The target is an HPr-rel-A system PqqD family peptide chaperone from Saprospirales, possibly one domain of it: MPDDPKLPSQKAPAMKLNPNIALSESGFLFHASTGDSYTVNPTGLHILQLIRQERSIQEIEETLTETYDLGELQAKEDVHDYLQYLRQLKIVIDE

The starting binder is a nanobody, numbered sequentially along its chain: EVQLVESGGGLVQAGGSLRLSCVASGITGRLIYTAWYRQPPGNERDWVATIVGYLMTYADSVKGRFTVSRDNAKNTLYLQMNSLEPEDTATYYCWDKQRDIWGQGTLVTVSS

Predicted starting complex, target first:
Amino acid sequence: MPDDPKLPSQKAPAMKLNPNIALSESGFLFHASTGDSYTVNPTGLHILQLIRQERSIQEIEETLTETYDLGELQAKEDVHDYLQYLRQLKIVIDE
Amino acid sequence: EVQLVESGGGLVQAGGSLRLSCVASGITGRLIYTAWYRQPPGNERDWVATIVGYLMTYADSVKGRFTVSRDNAKNTLYLQMNSLEPEDTATYYCWDKQRDIWGQGTLVTVSS
Repeated sequence: MPDDPKLPSQKAPAMKLNPNIALSESGFLFHASTGDSYTVNPTGLHILQLIRQERSIQEIEETLTETYDLGELQAKEDVHDYLQYLRQLKIVIDE
Repeated sequence: EVQLVESGGGLVQAGGSLRLSCVASGITGRLIYTAWYRQPPGNERDWVATIVGYLMTYADSVKGRFTVSRDNAKNTLYLQMNSLEPEDTATYYCWDKQRDIWGQGTLVTVSS
């Protein structure tokens, strides 16, 4: 049987906050698996909270433009770069 | 020509504060993964602090006293140093990991 071309939604790999991350409201982040700790500035903390709430990348970008007065291109670049390094540090993981 | 130039070093009494700056020039793109190191007299360079995007991490010896930050509009990395101790005496260098370049260093001397 040939595949139905009416493709259901293709789920891009969903990202989520690594369950082994402890994140405080003050911006302290502890990675229990690696023993590393970090400080996160208010913007970075907001992004991590949106990730924990399972908000889309587009919603995160909109937060940067609307709340933190970044241009649209700058927001896309910042989110791309931040998520790349968050994945490298295993703070964010793909499902 | 790609350059990192540190400034803000000097002589300060124990308990005092200094703010170091690291200005990047001649780069294309942005500073994203950058760090401060220091080299005490007669010793090797030691890591001090790193900023990656919106994350910061610090060596245990400076936690709570030093703060790293970045101003993307000016391509400038900062190190705010508070409650300075004589053991903080060193030449401080900034490093851009993405481009693997170092600044020339700025000397901080903390007197007792």

All structures and effects here are computed, not measured, with each outcome drawn from comparing predicted interfaces.

Does p.Arg30Tyr/p.Val52Phe weaken or strengthen the binder's association with the target? In CDR1, Arg30 forms salt bridges with Glu77, Asp78 and Asp81 on a target helix, while Val52 in CDR2 rests against target Tyr85. The pair is predicted to weaken it. Phe52 also reaches target Leu89, but Tyr30 finds no stable partner. Losing a positive charge beside three acids is a plausible cause, though the swaps are not separated.

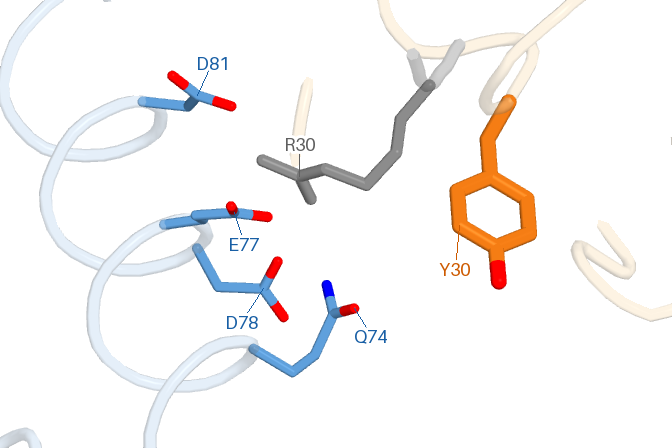
p.Arg30Tyr near target Glu77, Asp78 and Asp81, with the old side chain gray, the new one orange and target residues blue. These views use one predicted model apiece and draw its polar contacts as dashes; only those that persist from model to model count as bonds in the text.

Does p.Tyr33Arg, which replaces a CDR1 ring lying against target Tyr85, compromise binding? No, predicted binding is intact, and the starting design stays. Arg33 makes no lasting contact, so the ring apparently contributes little.

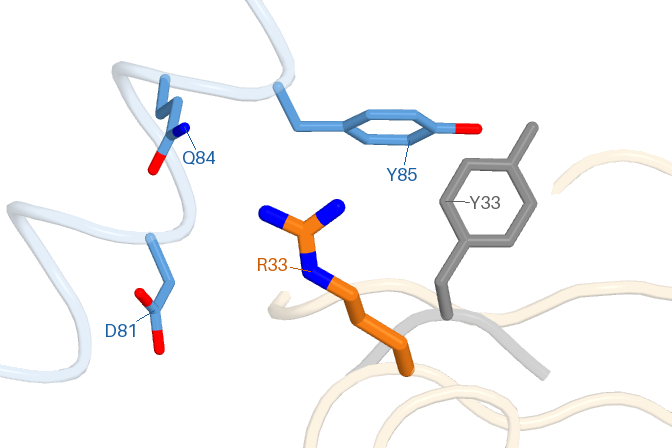
p.Tyr33Arg near target Asp81, Gln84 and Tyr85.

Would p.Arg30Leu disrupt binding, given that the arginine pairs with the target's three acids? Yes, binding is predicted to weaken. Leu30 only grazes target Gln74 and Asp78. This swap comes alone, so it suggests that the acidic patch favors arginine's charge and reach over a hydrophobic side chain.

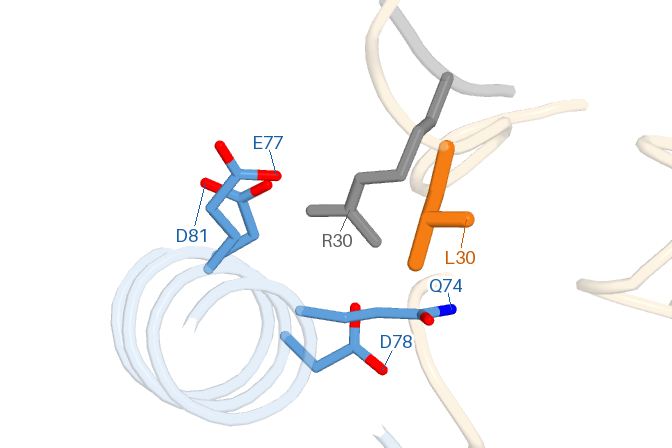
p.Arg30Leu beside target Gln74, Glu77, Asp78 and Asp81.

Is the interaction likely to be reinforced by p.Ile32Met/p.Leu55Ile? Ile32 in CDR1 touches target Asp81 and Tyr85, and Leu55 in CDR2 touches target Tyr38, Val40 and Leu86. Yes, the prediction improves, and this becomes the best design so far. Met32 trades target Tyr85 for Tyr82, while Ile55 keeps the leucine's partners and adds both tyrosines. Fuller hydrophobic packing between the target's strand and helix may explain the gain, but neither swap can take the credit alone.

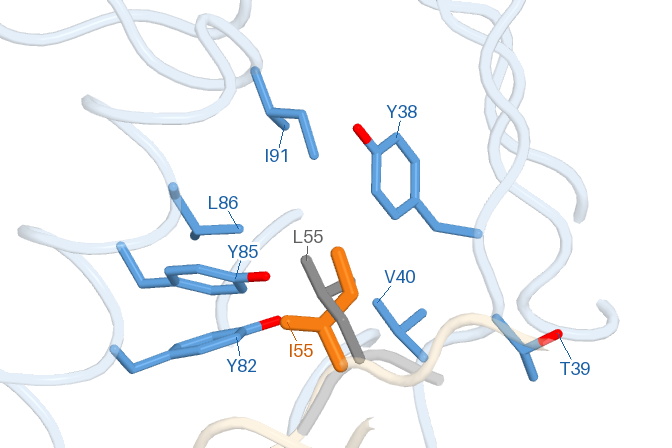
p.Leu55Ile among target Tyr38, Val40, Tyr82, Tyr85 and Leu86.

Following p.Arg30His/p.Met56Val, how does the binder compare with the best design so far? Arg30 holds the acidic patch, and Met56 in CDR2 lies along target Thr39 and Asn41, sharing a backbone hydrogen bond with Thr39. It is predicted to bind far worse. The model cannot place the binder with confidence, so there are no contacts to read. Histidine is shorter than arginine and mostly uncharged, and valine branches close to the backbone, so either could be responsible.

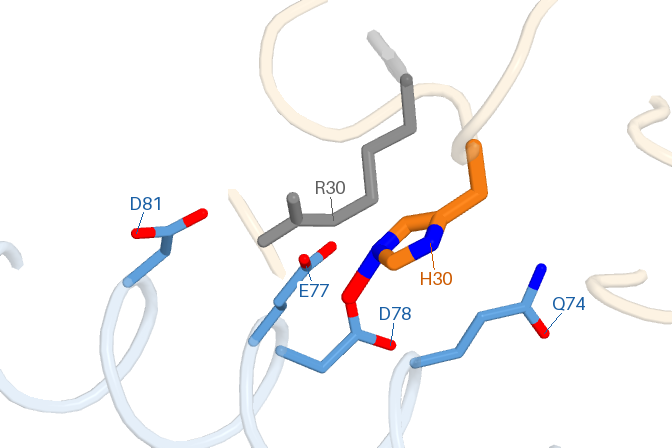
p.Arg30His with target Gln74, Glu77, Asp78 and Asp81.

What does p.Gly53Leu do to affinity, at a CDR2 position with no side chain and no stable target contact? It raises predicted affinity, and the swap is kept. Leu53 settles against target Asp81, Tyr82 and Tyr85, probably covering helix surface that glycine leaves bare. The gain comes even though binder Arg30 shifts toward target Gln74 and keeps only its salt bridge to Asp78.

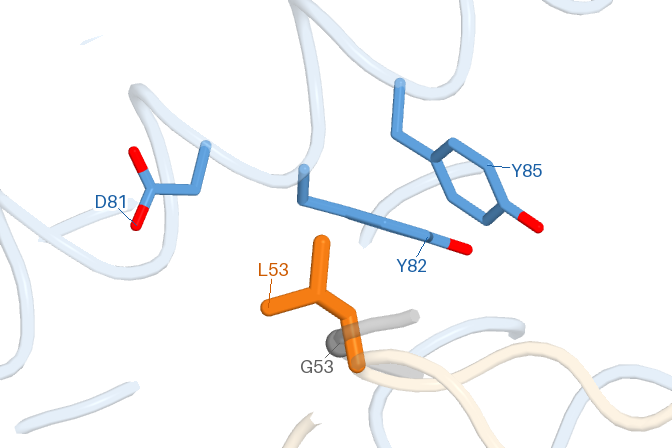
p.Gly53Leu against target Asp81, Tyr82 and Tyr85.

Does p.Arg30Lys/p.Tyr33Leu weaken or strengthen the association? Arg30 now meets target Gln74 and Asp78, and Tyr33 just brushes target Asp81. The modelled association weakens. Lys30 forms salt bridges with target Asp78 and Asp81, Leu33 has no stable contact, and binder Leu53 leaves target Tyr85. Keeping the charge is not enough in this pair, and the contacts do not reveal which swap is costly.

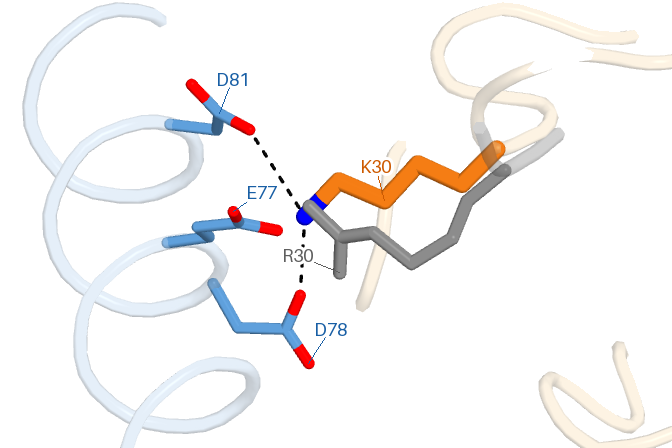
p.Arg30Lys near target Glu77, Asp78 and Asp81, with the old binder laid onto the new pose.

Does p.Tyr54Thr compromise binding? Tyr54 in CDR2 sits between two target helices, touching Thr43, Gly44 and Ile47 on one and Asp78 and Tyr82 on the other. It hydrogen bonds to target Asp78 and, backbone to backbone, to Asn41. Yes, predicted binding is severely compromised. Thr54 keeps the backbone bond, touches target Leu73 and hydrogen bonds to Tyr82, but loses Ile47 and Asp78. It is probably too small to fill this pocket.

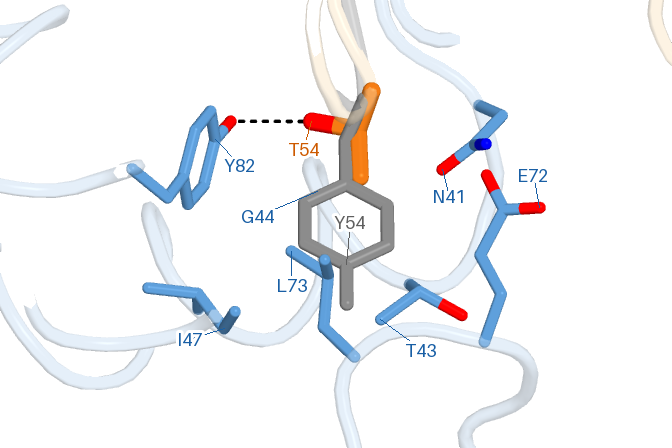
p.Tyr54Thr among target Asn41, Thr43, Gly44, Ile47, Leu73 and Tyr82.

Would p.Tyr54Gly, which removes that same side chain from between the target's helices, disrupt binding? Yes, the predicted loss is large. No reliable binding arrangement emerges. Glycine would leave the pocket empty and loosen the loop, which fits a role for Tyr54 as an anchor.

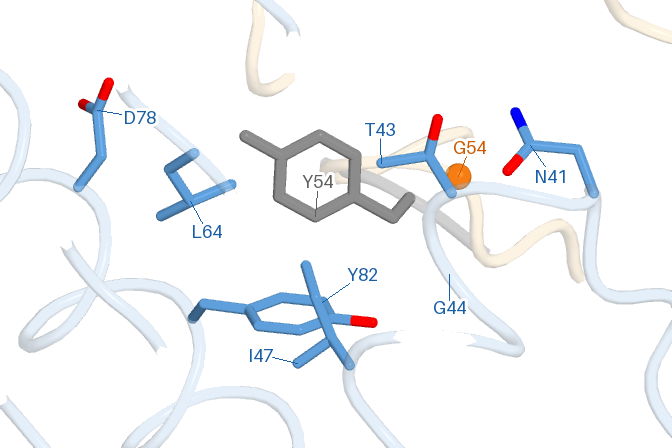
p.Tyr54Gly with target Asn41, Thr43, Gly44, Ile47, Asp78 and Tyr82.

Is the interaction likely to be reinforced by p.Thr57Ser, where the CDR2 threonine leans on Tyr38 of the target's strand? No, it is predicted to stay much as it is, and the swap is not kept. Ser57 still touches that tyrosine, and binder framework residue Lys63 gains a hydrogen bond to target Ser37. Threonine's methyl group seems dispensable.

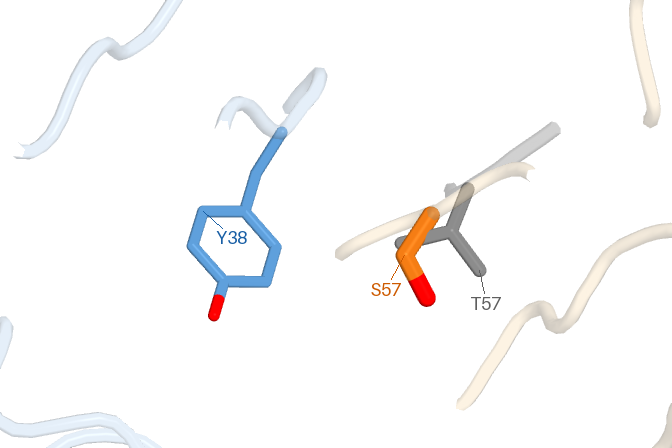
p.Thr57Ser next to target Tyr38.

Following p.Leu53Val, which shortens the side chain touching target Asp81, Tyr82 and Tyr85, how does the binder compare? It is expected to bind comparably, so leucine stays. Val53 gives up Tyr85 but holds the other two, suggesting that a modest hydrophobic group supplies most of the benefit over glycine.

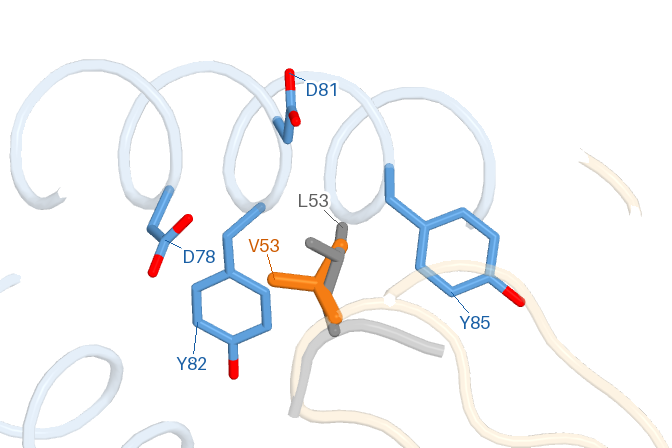
p.Leu53Val beside target Asp78, Asp81, Tyr82 and Tyr85.

What does p.Leu53Ile/p.Tyr54Met do to affinity? Leu53 covers target Asp81, Tyr82 and Tyr85, while Tyr54 fills the pocket and bonds to target Asp78. It reduces predicted affinity. Ile53 keeps the leucine's partners, and Met54 preserves much of the pocket packing but loses Asp78. The missing ring and hydroxyl are the likelier cause, although the pair cannot prove it.

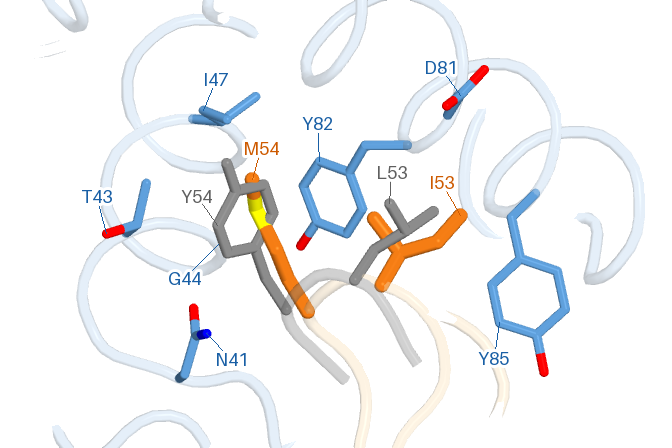
p.Leu53Ile/p.Tyr54Met among target Asn41, Ile47, Asp81, Tyr82 and Tyr85.

Does p.Tyr33Pro weaken or strengthen the association, given that the tyrosine only skims target Asp81? It is predicted to weaken it. Pro33 has no stable contact, binder Leu53 leaves target Tyr85, and binder Arg30 regains its full set of salt bridges. These shifts do not clearly explain the loss. Since arginine is tolerated here in the starting design, proline's constraint on the backbone may be to blame.

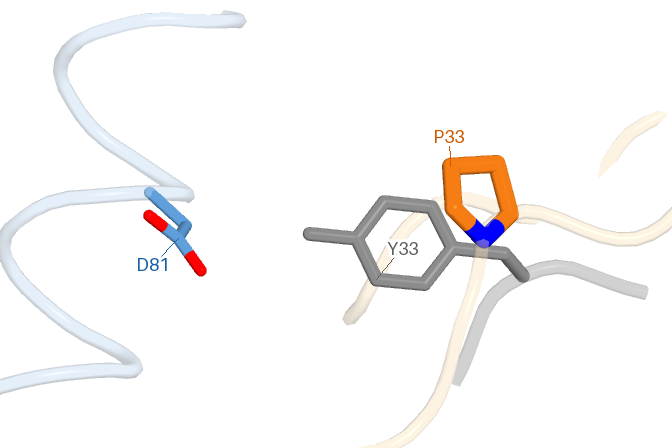
p.Tyr33Pro near target Asp81.

Does p.Thr34Gln/p.Thr57Ser compromise binding? Thr34 in CDR1 has no stable target contact, and Thr57 rests on target Tyr38. It does not: predicted binding strengthens, and both swaps are carried forward. Gln34 has no stable contact either, Ser57 stays on Tyr38, and binder Arg30 again pairs with all three acids. Since p.Thr57Ser alone makes little difference, Gln34 seems to matter, by itself or with the serine. The effect may be indirect, and the contacts leave it unexplained, as the same salt bridges also return with Pro33.

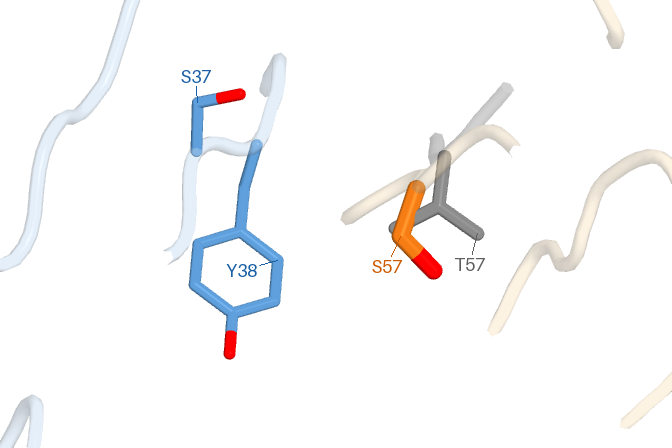
p.Thr57Ser beside target Ser37 and Tyr38.

Would p.Tyr58Thr disrupt binding, at a CDR2 position in only glancing contact with target Thr39? No, modelled binding looks undisturbed, and the best design so far is unchanged. Thr58 makes no lasting contact, so this position appears peripheral.

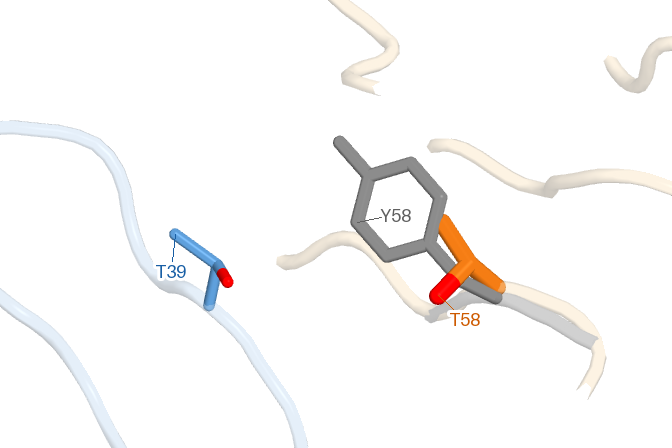
p.Tyr58Thr near target Thr39.

Is the interaction likely to be reinforced by p.Val52Met/p.Tyr54Thr? Val52 touches target Tyr85, and Tyr54 spans the pocket from target Ile47 to Asp78. No, it is predicted to be badly undermined. Met52 adds target Asp81 and Tyr82, but Thr54 again loses Ile47 and Asp78, and neighboring contacts rearrange. The threonine is very costly by itself in an earlier round, and the extra packing nearby apparently cannot compensate.

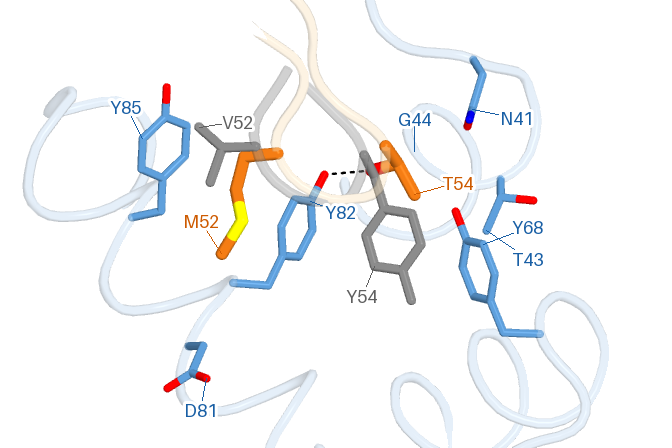
p.Val52Met/p.Tyr54Thr among target Asn41, Thr43, Tyr68, Asp81, Tyr82 and Tyr85.

Following p.Leu53Tyr/p.Tyr54Phe, how does the binder compare? Leu53 now lies on target Asp78, Asp81 and Tyr82, and Tyr54 offers its hydroxyl to Asp78. It is predicted to bind worse. Tyr53 adds a hydrogen bond to target Asp81, while Phe54 keeps the pocket packing but cannot bond to Asp78. Binder Arg30 also loses its salt bridges to target Glu77 and Asp81. The missing hydroxyl, the extra bulk at position 53, or both may be responsible.

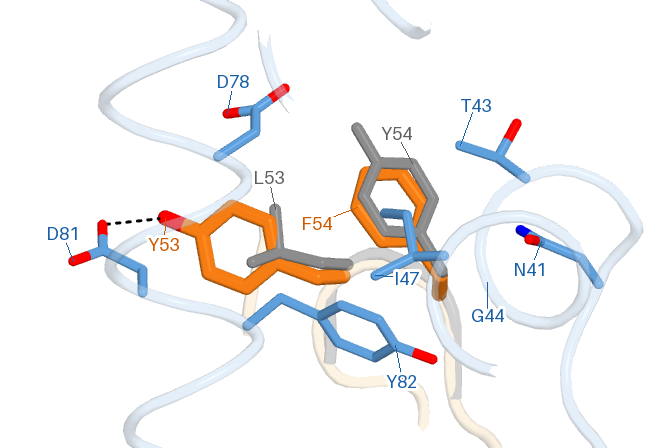
p.Leu53Tyr/p.Tyr54Phe among target Asn41, Ile47, Asp78, Asp81 and Tyr82.

What does p.Tyr54Arg/p.Ile55Val do to affinity? Tyr54 occupies the pocket, and Ile55 nestles among target Tyr38, Val40, Tyr82 and Tyr85. It sharply reduces predicted affinity. Arg54 forms a salt bridge with target Asp78 but loses Ile47, and Val55 no longer reaches target Val40. A charge is probably a poor substitute for a ring in this partly hydrophobic pocket, though the smaller valine may share the blame.

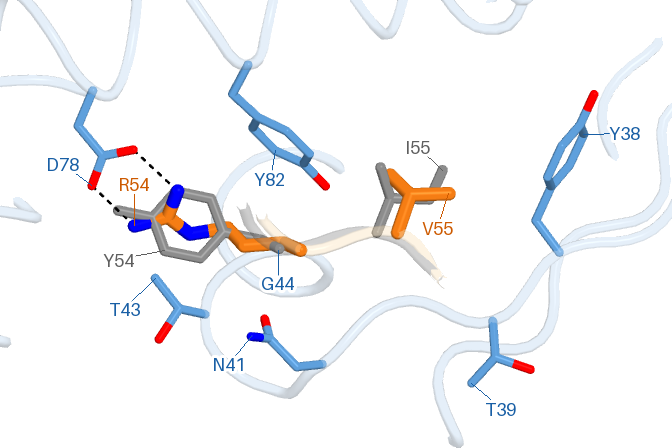
p.Tyr54Arg/p.Ile55Val among target Tyr38, Asn41, Thr43, Asp78 and Tyr82.

The best design overall carries p.Ile32Met/p.Thr34Gln/p.Gly53Leu/p.Leu55Ile/p.Thr57Ser. Its interface is modelled with confidence, and it is predicted to bind far better than the starting design: EVQLVESGGGLVQAGGSLRLSCVASGITGRLMYQAWYRQPPGNERDWVATIVLYIMSYADSVKGRFTVSRDNAKNTLYLQMNSLEPEDTATYYCWDKQRDIWGQGTLVTVSS

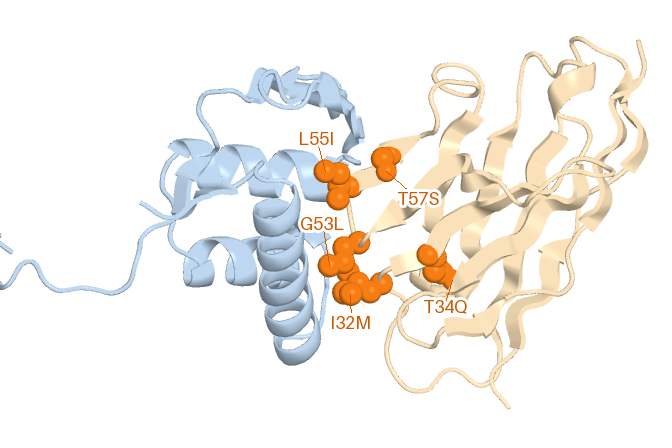
The final complex, with the target pale blue, the binder pale orange and side chains that differ from the start as orange spheres.

The predictions favor an interface built around binder positions 53 to 56. Tyrosine suits position 54, with its ring between the target's helices and its hydroxyl on target Asp78. Every variant replacing it fares worse, especially those with glycine, threonine or arginine. Beside it, they favor leucine or valine over glycine at 53, against target Asp81 and Tyr82, and a hydrophobic residue such as isoleucine at 55. Binder Tyr54 and Met56 also bond to the target's backbone at Asn41 and Thr39, a pairing worth preserving.

In CDR1, the predictions favor arginine at 30, facing target Glu77, Asp78 and Asp81. No variant replacing it keeps up, even one with lysine. Binder Met32 and Gln34 belong to favorable pairs, though their individual roles remain uncertain. Binder positions 57 and 58 tolerate the smaller polar residues tried, and 33 accepts arginine. The changes to avoid are proline at 33, loss of the arginine at 30 and, above all, loss of the tyrosine at 54.